The target was a Sphingomonadales [ribosomal protein bS18]-alanine N-acetyltransferase, an enzyme that acetylates the N-terminus of a ribosomal protein. The binder was a 119-residue nanobody, numbered sequentially rather than by an antibody scheme.

Target sequence: MTEAFSPEFGESWNENQCRSMLSLPGTKLILAQTNQDYCGFIISRTVLDEEELLMIAVSPGYQKKGLGRILLKKLIENARNRGITSIFLEVRSTNKAQILYGKFGFQKIGFRKAYYTGNDAQKFDAISYRLDL

Starting binder: QVQLVESGGGLVQAGGSLRLSCGASGTIGFIIIYGWYRQASGKQRELVASIFVGGITNYADSVKGRFTISRDNAKNTVYLQMNSLKPEDTAVYYCKAYTVPDMTLNSYWGQGTQVTVSS

This is the structural model for those sequences.
């Protein structure tokens, strides 16, 4: 099941990656907004009984207000209600969102040494996580 | 930083059409969402329409079927085609662009362009 993840869907997306993912069947969007602004969102994709968290983003004004936790709770509740059995994701090893994922019980399931992204010579490791529902 | 410049506003009679444009310049990163907002005199700014990079759109109920948002990623430009305009559409229209560096949803406003719909 971990082979369902694409390495091009790491913590930073380029334009082509975002366009491709948002066009795929089973892509879902959870938006957080006021009547005047978008505050954050989750993009995920359902394949069979699994959900992949593709992107989570929160505006600076809401990062200290726990909006990331709220969005992730919504994703998990929505997935459970649809009979999803696991949620998975992949991040760079340096991504601090891992703290948030750990608090929700996501467990490391894979590691890719020296995963290359972008055009600099610096390489970054990728870590895969899964939450069993 | 992203800089946004709106154009295409003006005075139009009820029933008419206008097309707003918003060009993005400066340090151009990846823009995941463009939005058009409007603010009528004495009112709160409200979302009118938005478009994600993949083409998913959202419209306020008051403009559904009359307004169309589109984007040209090669030109870093977003458009709002406004048809069947009503006096209630009179407002300053603002472009907003959202970027997503590292889990942070950053955004940038344009300066606004006036749309006035006469009865």
């Amino acid at each position: 099941m971990t082979e369902a993840f694409s390495p091009e869907f790491g913590e930073s997306w380029n334009e082509n990656q975002c366009r491709s993912m948002l066009s795929l069947p089973g892509t879902k969007l959870i938006l957080a907004q006021t009547n005047q602004d978008y505050c954050g969102f989750i993009i995920s994709r359902t394949v069979l009984d699994e959900e992949e968290l593709l992107m989570i983003a929160v505006s600076p004004g809401y990062q200290k207000k726990g909006l990331g936790r709220i969005l992730l709770k919504k994703l998990i509740e929505n997935a459970r209600n649809r009979g999803i059995t696991s949620i998975f994701l992949e991040v760079r090893s340096t991504n601090k969102a891992q703290i948030l994922y750990g608090k929700f019980g996501f467990q490391k399931i894979g590691f890719r040494k020296a995963y290359y992204t972008g055009n600099d010579a610096q390489k970054f490791d990728a870590i895969s996580y899964r939450l069993d529902l | 930083q992203v800089q946004l410049v709106e154009s295409g506003g003006g005075l139009v009679q009820a029933g008419g059409s206008l097309r707003l444009s918003c060009g993005a310049s400066g340090t151009i990163g990846f823009i995941i969402i463009y939005g058009w907002y409007r603010q009528a005199s004495g009112k709160q700014r409200e979302l009118v329409a938005s478009i994600f990079v993949g083409g998913i759109t959202n419209y306020a109920d008051s403009v559904k079927g009359r307004f169309t948002i589109s984007r040209d990623n090669a030109k870093n430009t977003v458009y709002l085609q406004m048809n069947s305009l009503k006096p209630e559409d009179t407002a300053v229209y603002y472009c907003k662009a959202y970027t997503v560096p590292d889990m942070t949803l950053n955004s940038y406003w344009g300066q606004g362009t006036q749309v006035t719909v006469s009865s």

The site spanned a target helix carrying E15, C18, R19 and L22, strands displaying L29, L31, Y38, F41 and I43, and the stretch around V58. The binder's CDR1 and CDR2 met the helix and strands, its framework reached target Q36, and CDR3 ran alongside target V58.

All structures and effects were computed, by comparing predicted interfaces, and none was measured. Each variant added binder mutations to the parent, the best design up to that point.

## Variant 1

With Y98F and M103S, affinity was predicted to stay put, so the parent remained. In CDR3, F98 gave up the hydroxyl's hydrogen bond to target D37 but still lay against target Y38. S103 lost methionine's contact with target A97 but kept the backbone hydrogen bond to target V58, which needs no particular side chain.

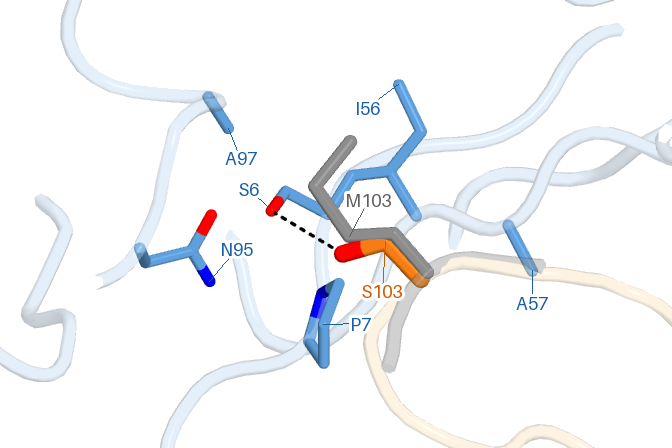
M103S is shown near target I56, N95 and A97, with the old side chain gray, the new orange and target residues blue. In every panel, a dashed line is a polar contact in that particular model; the text goes by what most predictions agree on, which may be fewer bonds.

## Variant 2

Carrying I32Q and G54N, the binder formed a weaker modelled interaction than the parent. I32 in CDR1 had rested on target F41, while G54 in CDR2 only grazed the helix. No reliable pose emerged, but a polar amide plausibly suited the hydrophobic surface at F41 poorly.

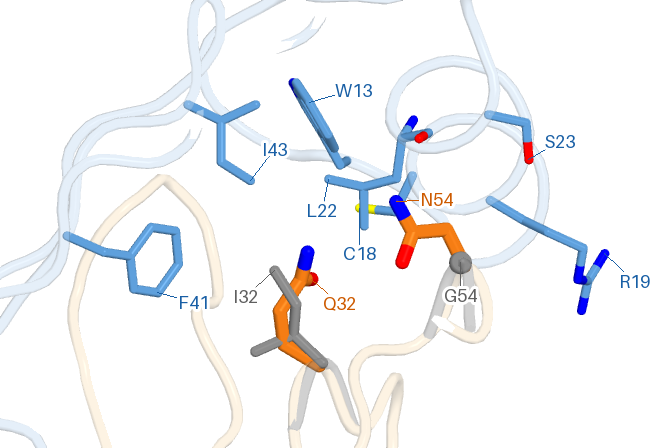
I32Q and G54N are overlaid on the parent's pose near target R19, L22 and F41.

## Variant 3

For Y98M and L105K, predicted binding deteriorated sharply, and the pose became uncertain. The pair removed the ring lying on target Y38 and put a charge where CDR3's leucine had nestled among target Y38, F41 and V58. Either could have been costly.

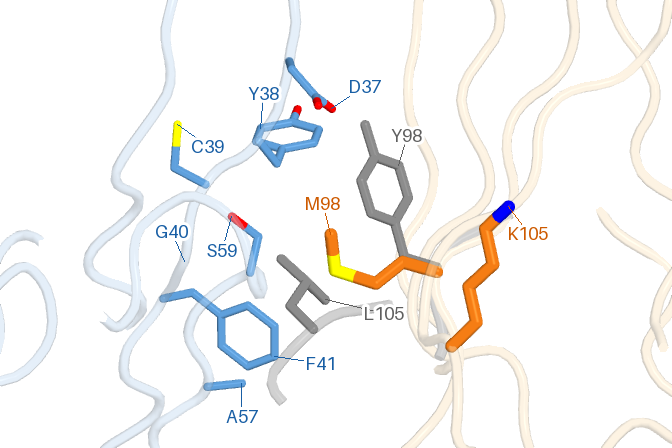
Y98M and L105K are overlaid on the parent's pose near target D37, Y38 and F41.

## Variant 4

After F30P and V53L, expected affinity hardly moved, and neither was kept. P30 in CDR1 traded target C18 for W13 while still touching N14 and E15. L53 in CDR2 met the same helix residues as valine, suggesting a tolerant surface.

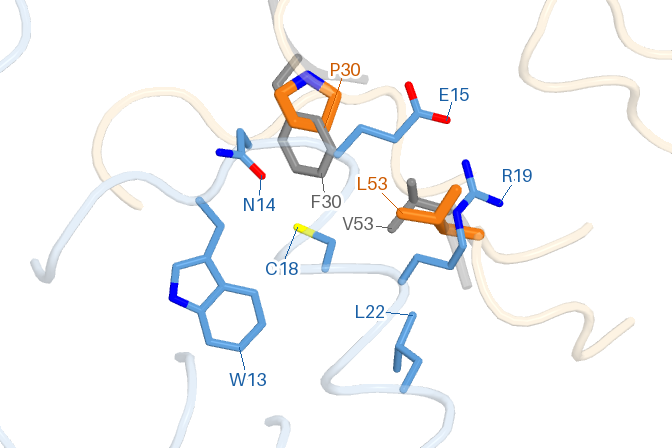
F30P and V53L appear beside target N14, E15, C18 and R19.

## Variant 5

Bearing I32T and S50I, the binder made a far weaker predicted interaction, with no dependable pose. Threonine offered target F41 less hydrophobic surface. Isoleucine removed the CDR2 serine's hydrogen bond to target Y38 and may have crowded that ring.

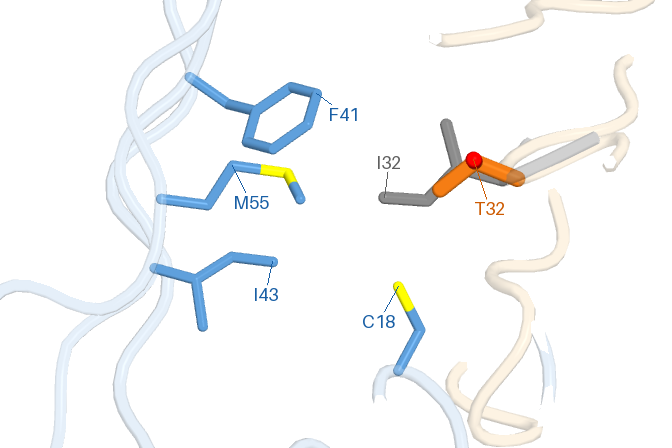
I32T is overlaid on the parent's pose near target F41, I43 and M55.

## Variant 6

For G54R and D102L, computed binding fell far below the parent's. G54 had only brushed the helix, and D102 in CDR3 had only brushed target E11. Arginine might have been repelled by target R19, but without a trustworthy pose the cause stayed open.

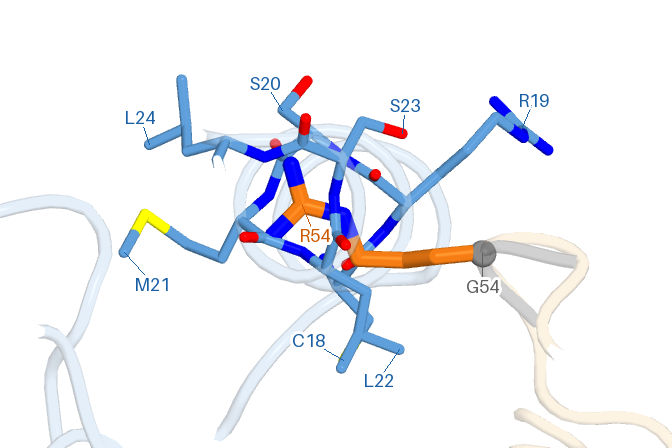
G54R is overlaid on the parent's pose near target R19, L22 and S23.

## Variant 7

With N58W and L105W, affinity was predicted to drop steeply, and the binder could not be placed reliably. CDR2's N58 had hydrogen-bonded to target Y38, and L105 had fitted beside the same residue. Two bulky indoles may have overfilled this region.

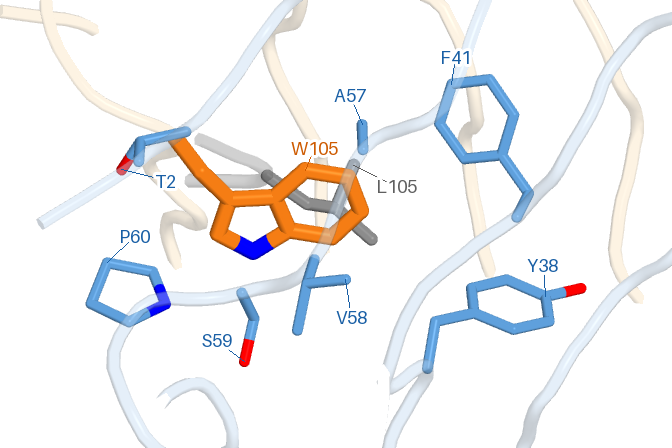
L105W is shown near target Y38, F41 and V58.

## Variant 8

Carrying V53A and G54N, the binder matched the parent's modelled interaction and did not replace it. Alanine surrendered valine's helix contacts, N54 reached target L22, and the pose shifted, adding framework contacts with target Q36. Since G54N was tolerated here, I32Q became the likelier cause of the loss in variant 2.

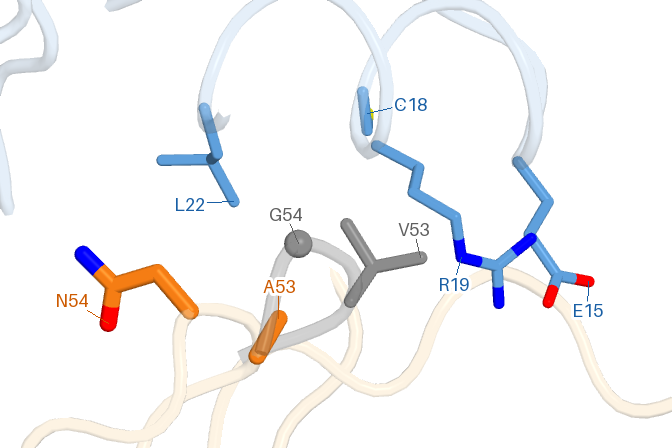
V53A and G54N appear beside target E15, R19 and L22.

## Variant 9

For I32W and S50G, predicted binding improved, making this the new parent. Where isoleucine had reached only target F41, tryptophan also covered I43 and M55, probably burying more hydrophobic surface. G50 gave up serine's hydrogen bond to target Y38, while binder N58 gained one to target Q33. Neither mutation was tested alone.

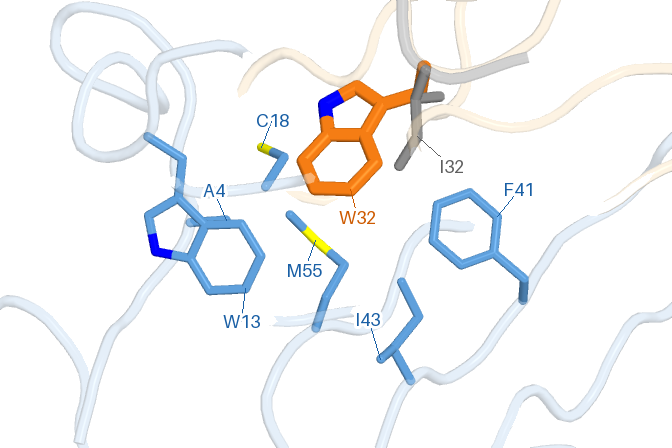
I32W is shown with target F41, I43 and M55.

## Variant 10

With F30I and D102G, affinity was expected to rise, and both were carried forward. F30 had lost its steady contacts in the parent, whereas I30 lay against target N14 and E15. Framework R71 also gained a salt bridge to target E15. G102 made no lasting contact, though removing a carboxylate near acidic target residues may have helped.

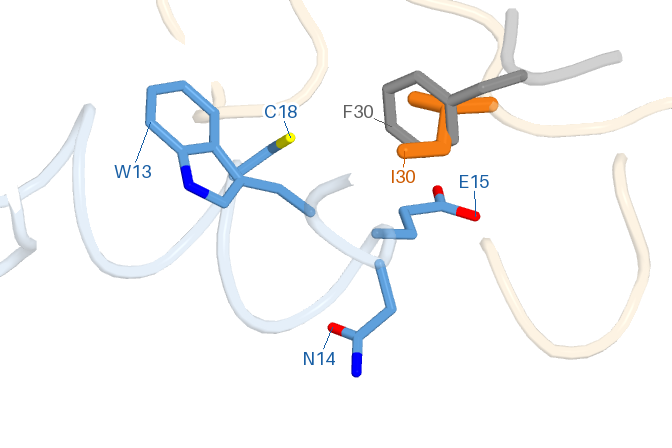
F30I appears beside target N14, E15 and C18.

## Variant 11

Bearing G102F and T104I, the binder formed a much weaker modelled interaction. Isoleucine kept the CDR3 threonine's contact with target P60 but had no hydroxyl for target Q63. F102 merely skimmed target E11, and binder R71 lost its salt bridge.

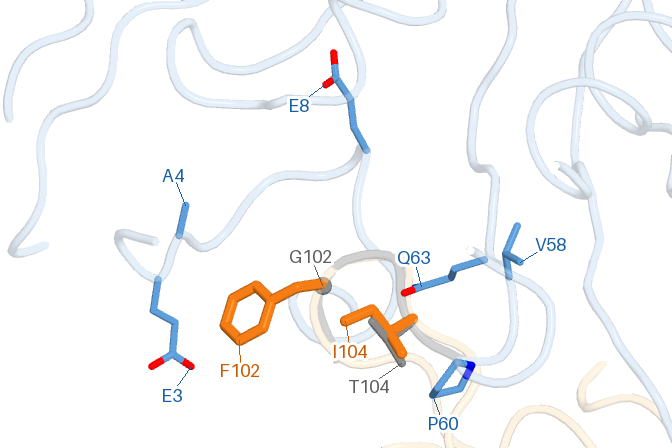
G102F and T104I are shown near target E3, P60 and Q63.

## Variant 12

For Y98D and T104G, predicted binding deteriorated greatly. Aspartate abandoned tyrosine's contacts with target D37 and Y38, perhaps repelled by D37. Glycine lost both the packing on target P60 and the hydrogen bond to Q63.

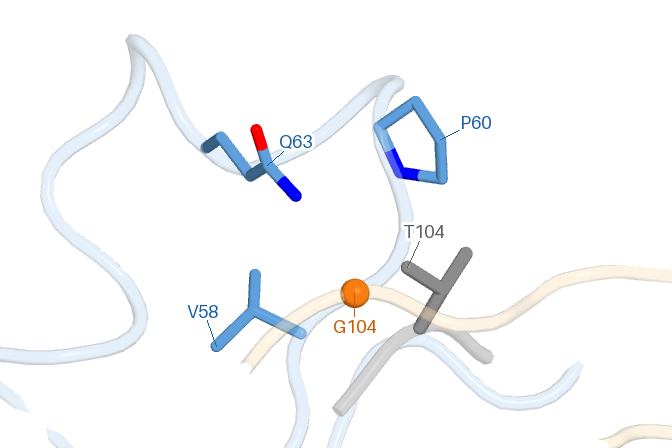
T104G appears near target V58, P60 and Q63.

## Variant 13

After G54W and P101R, computed affinity increased, and this became the parent. Glycine had scarcely reached the helix, but tryptophan spread across target R19, L22, L29 and I43. R101 in CDR3 only grazed target E11. The new hydrophobic packing seemed the likelier contributor, although it was not isolated.

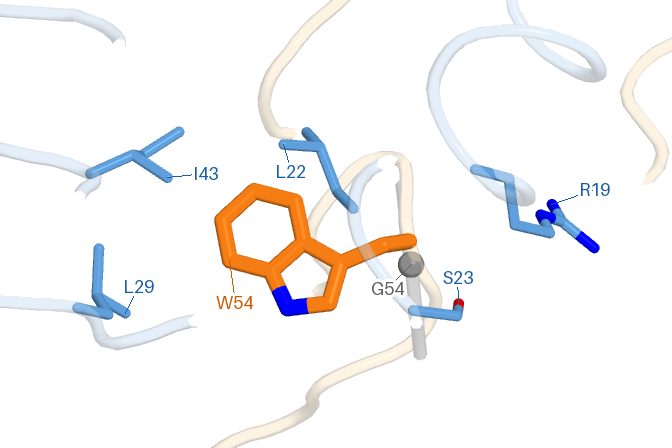
G54W is shown with target R19, L22, L29 and I43.

## Variant 14

Carrying V53I and M103S, the binder equalled the parent's predicted interaction, so the parent stood. I53 still touched target E15 but lost a backbone hydrogen bond to R19. S103 lost target A97 and Q63, gained a hydrogen bond to N95, and again preserved the backbone link to V58.

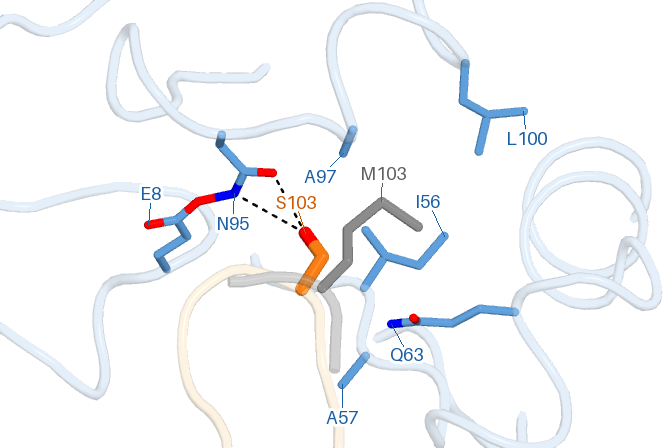
M103S appears near target I56, N95 and A97.

## Variant 15

For F52Y and G102N, modelled binding declined. In CDR2, tyrosine gained a hydrogen bond to target Q33 but lost phenylalanine's contact with L29. N102 only brushed target R92. The hydroxyl may have drawn the ring off its hydrophobic seat, or the loop may have needed glycine's flexibility.

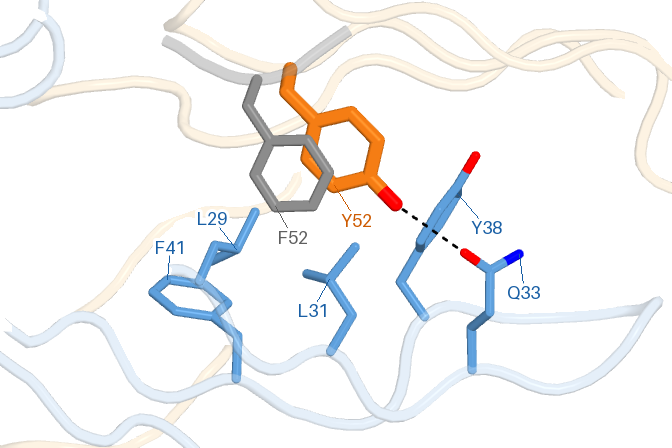
F52Y is shown with target L29, L31, Q33 and Y38.

## Variant 16

With G29L and Y98F, affinity was predicted to increase, giving a new parent. Position 29 in CDR1 had no steady contact before or after. F98 stayed on target Y38 without the hydrogen bond to D37, while framework Y37 and L47 gained packing on target D37. Since Y98F had appeared in a neutral pair earlier, the contacts did not clearly explain the gain.

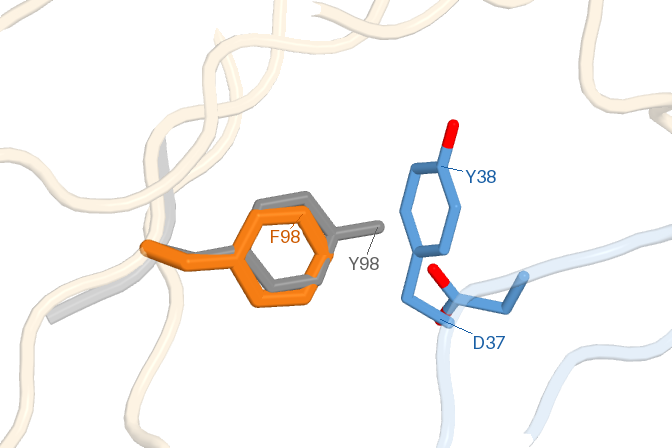
Y98F appears beside target D37 and Y38.

## Variant 17

Bearing G50P and F52L, the binder made a far weaker computed interaction. Proline touched target Y38 but, lacking an amide hydrogen, lost glycine's backbone hydrogen bond to it. Leucine hardly reached target L29 and L31, which phenylalanine had covered along with F41. Both losses plausibly mattered.

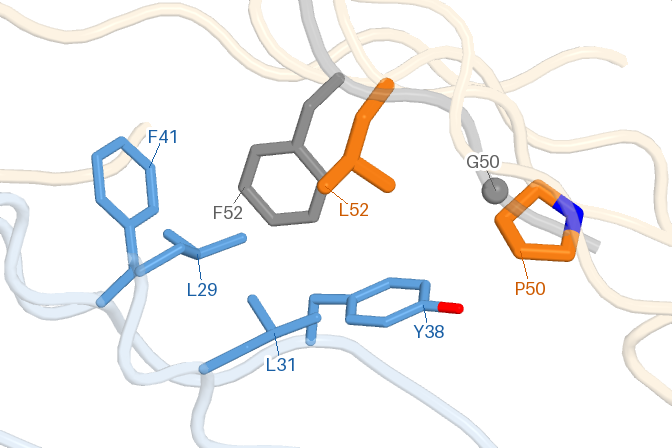
G50P and F52L are shown with target L29, L31, Y38 and F41.

## Variant 18

For T104L and L105H, predicted binding deteriorated severely. L104 lost the hydrogen bond to target Q63 and most contact with P60. H105 still touched target V58 but lost the backbone hydrogen bond to it, along with leucine's packing on F41 and A57. The CDR3 anchor had apparently loosened.

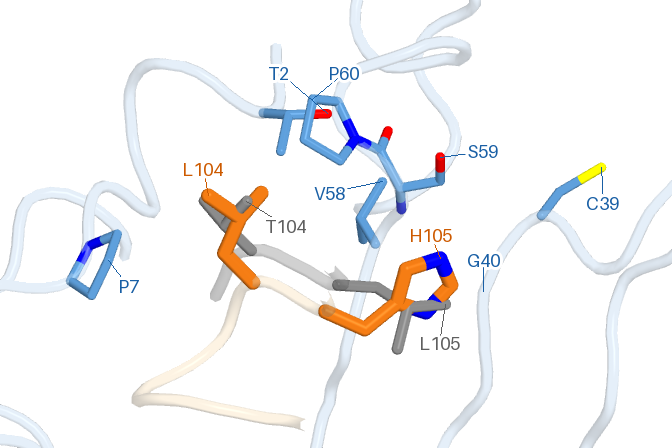
T104L and L105H appear near target V58, S59 and P60.

## What the target wanted

The best design was variant 16, carrying G29L, F30I, I32W, S50G, G54W, Y98F, P101R and D102G. Its predicted binding was far better than the start's, and its interface was modelled with confidence.

Final binder: QVQLVESGGGLVQAGGSLRLSCGASGTILIIWIYGWYRQASGKQRELVAGIFVWGITNYADSVKGRFTISRDNAKNTVYLQMNSLKPEDTAVYYCKAFTVRGMTLNSYWGQGTQVTVSS

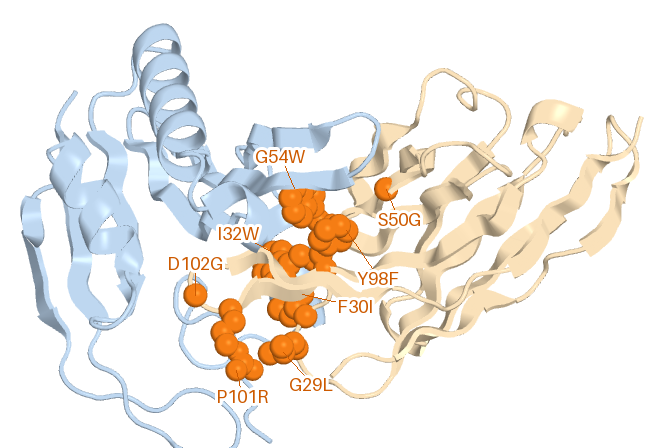
The final complex is shown with the target pale blue, the binder pale orange and the mutated side chains as orange spheres.

The predictions favored large aromatics over the target's hydrophobic face: binder W32 on L22, I43 and M55, W54 on R19, L22, L29 and I43, and F52 on L29, L31 and F41. Around target Y38, they favored glycine at binder position 50, a hydrogen-bonding asparagine at 58 and an aromatic ring at 98, whose hydroxyl was dispensable. Binder R71 and K96 supplied salt bridges to target E15 and D37.

In CDR3, they favored backbone pairing with target V58, a threonine at 104 to reach target Q63, and a leucine at 105 against target F41. Every variant that changed 104 or 105 fared far worse. Binder positions 30, 53 and 103 were more forgiving.

The predictions argued against polar residues at binder position 32, isoleucine or proline at 50, replacing F52 or the ring at 98, and anything larger than glycine at 102. Because mutations always came in pairs, each of these preferences remained an inference.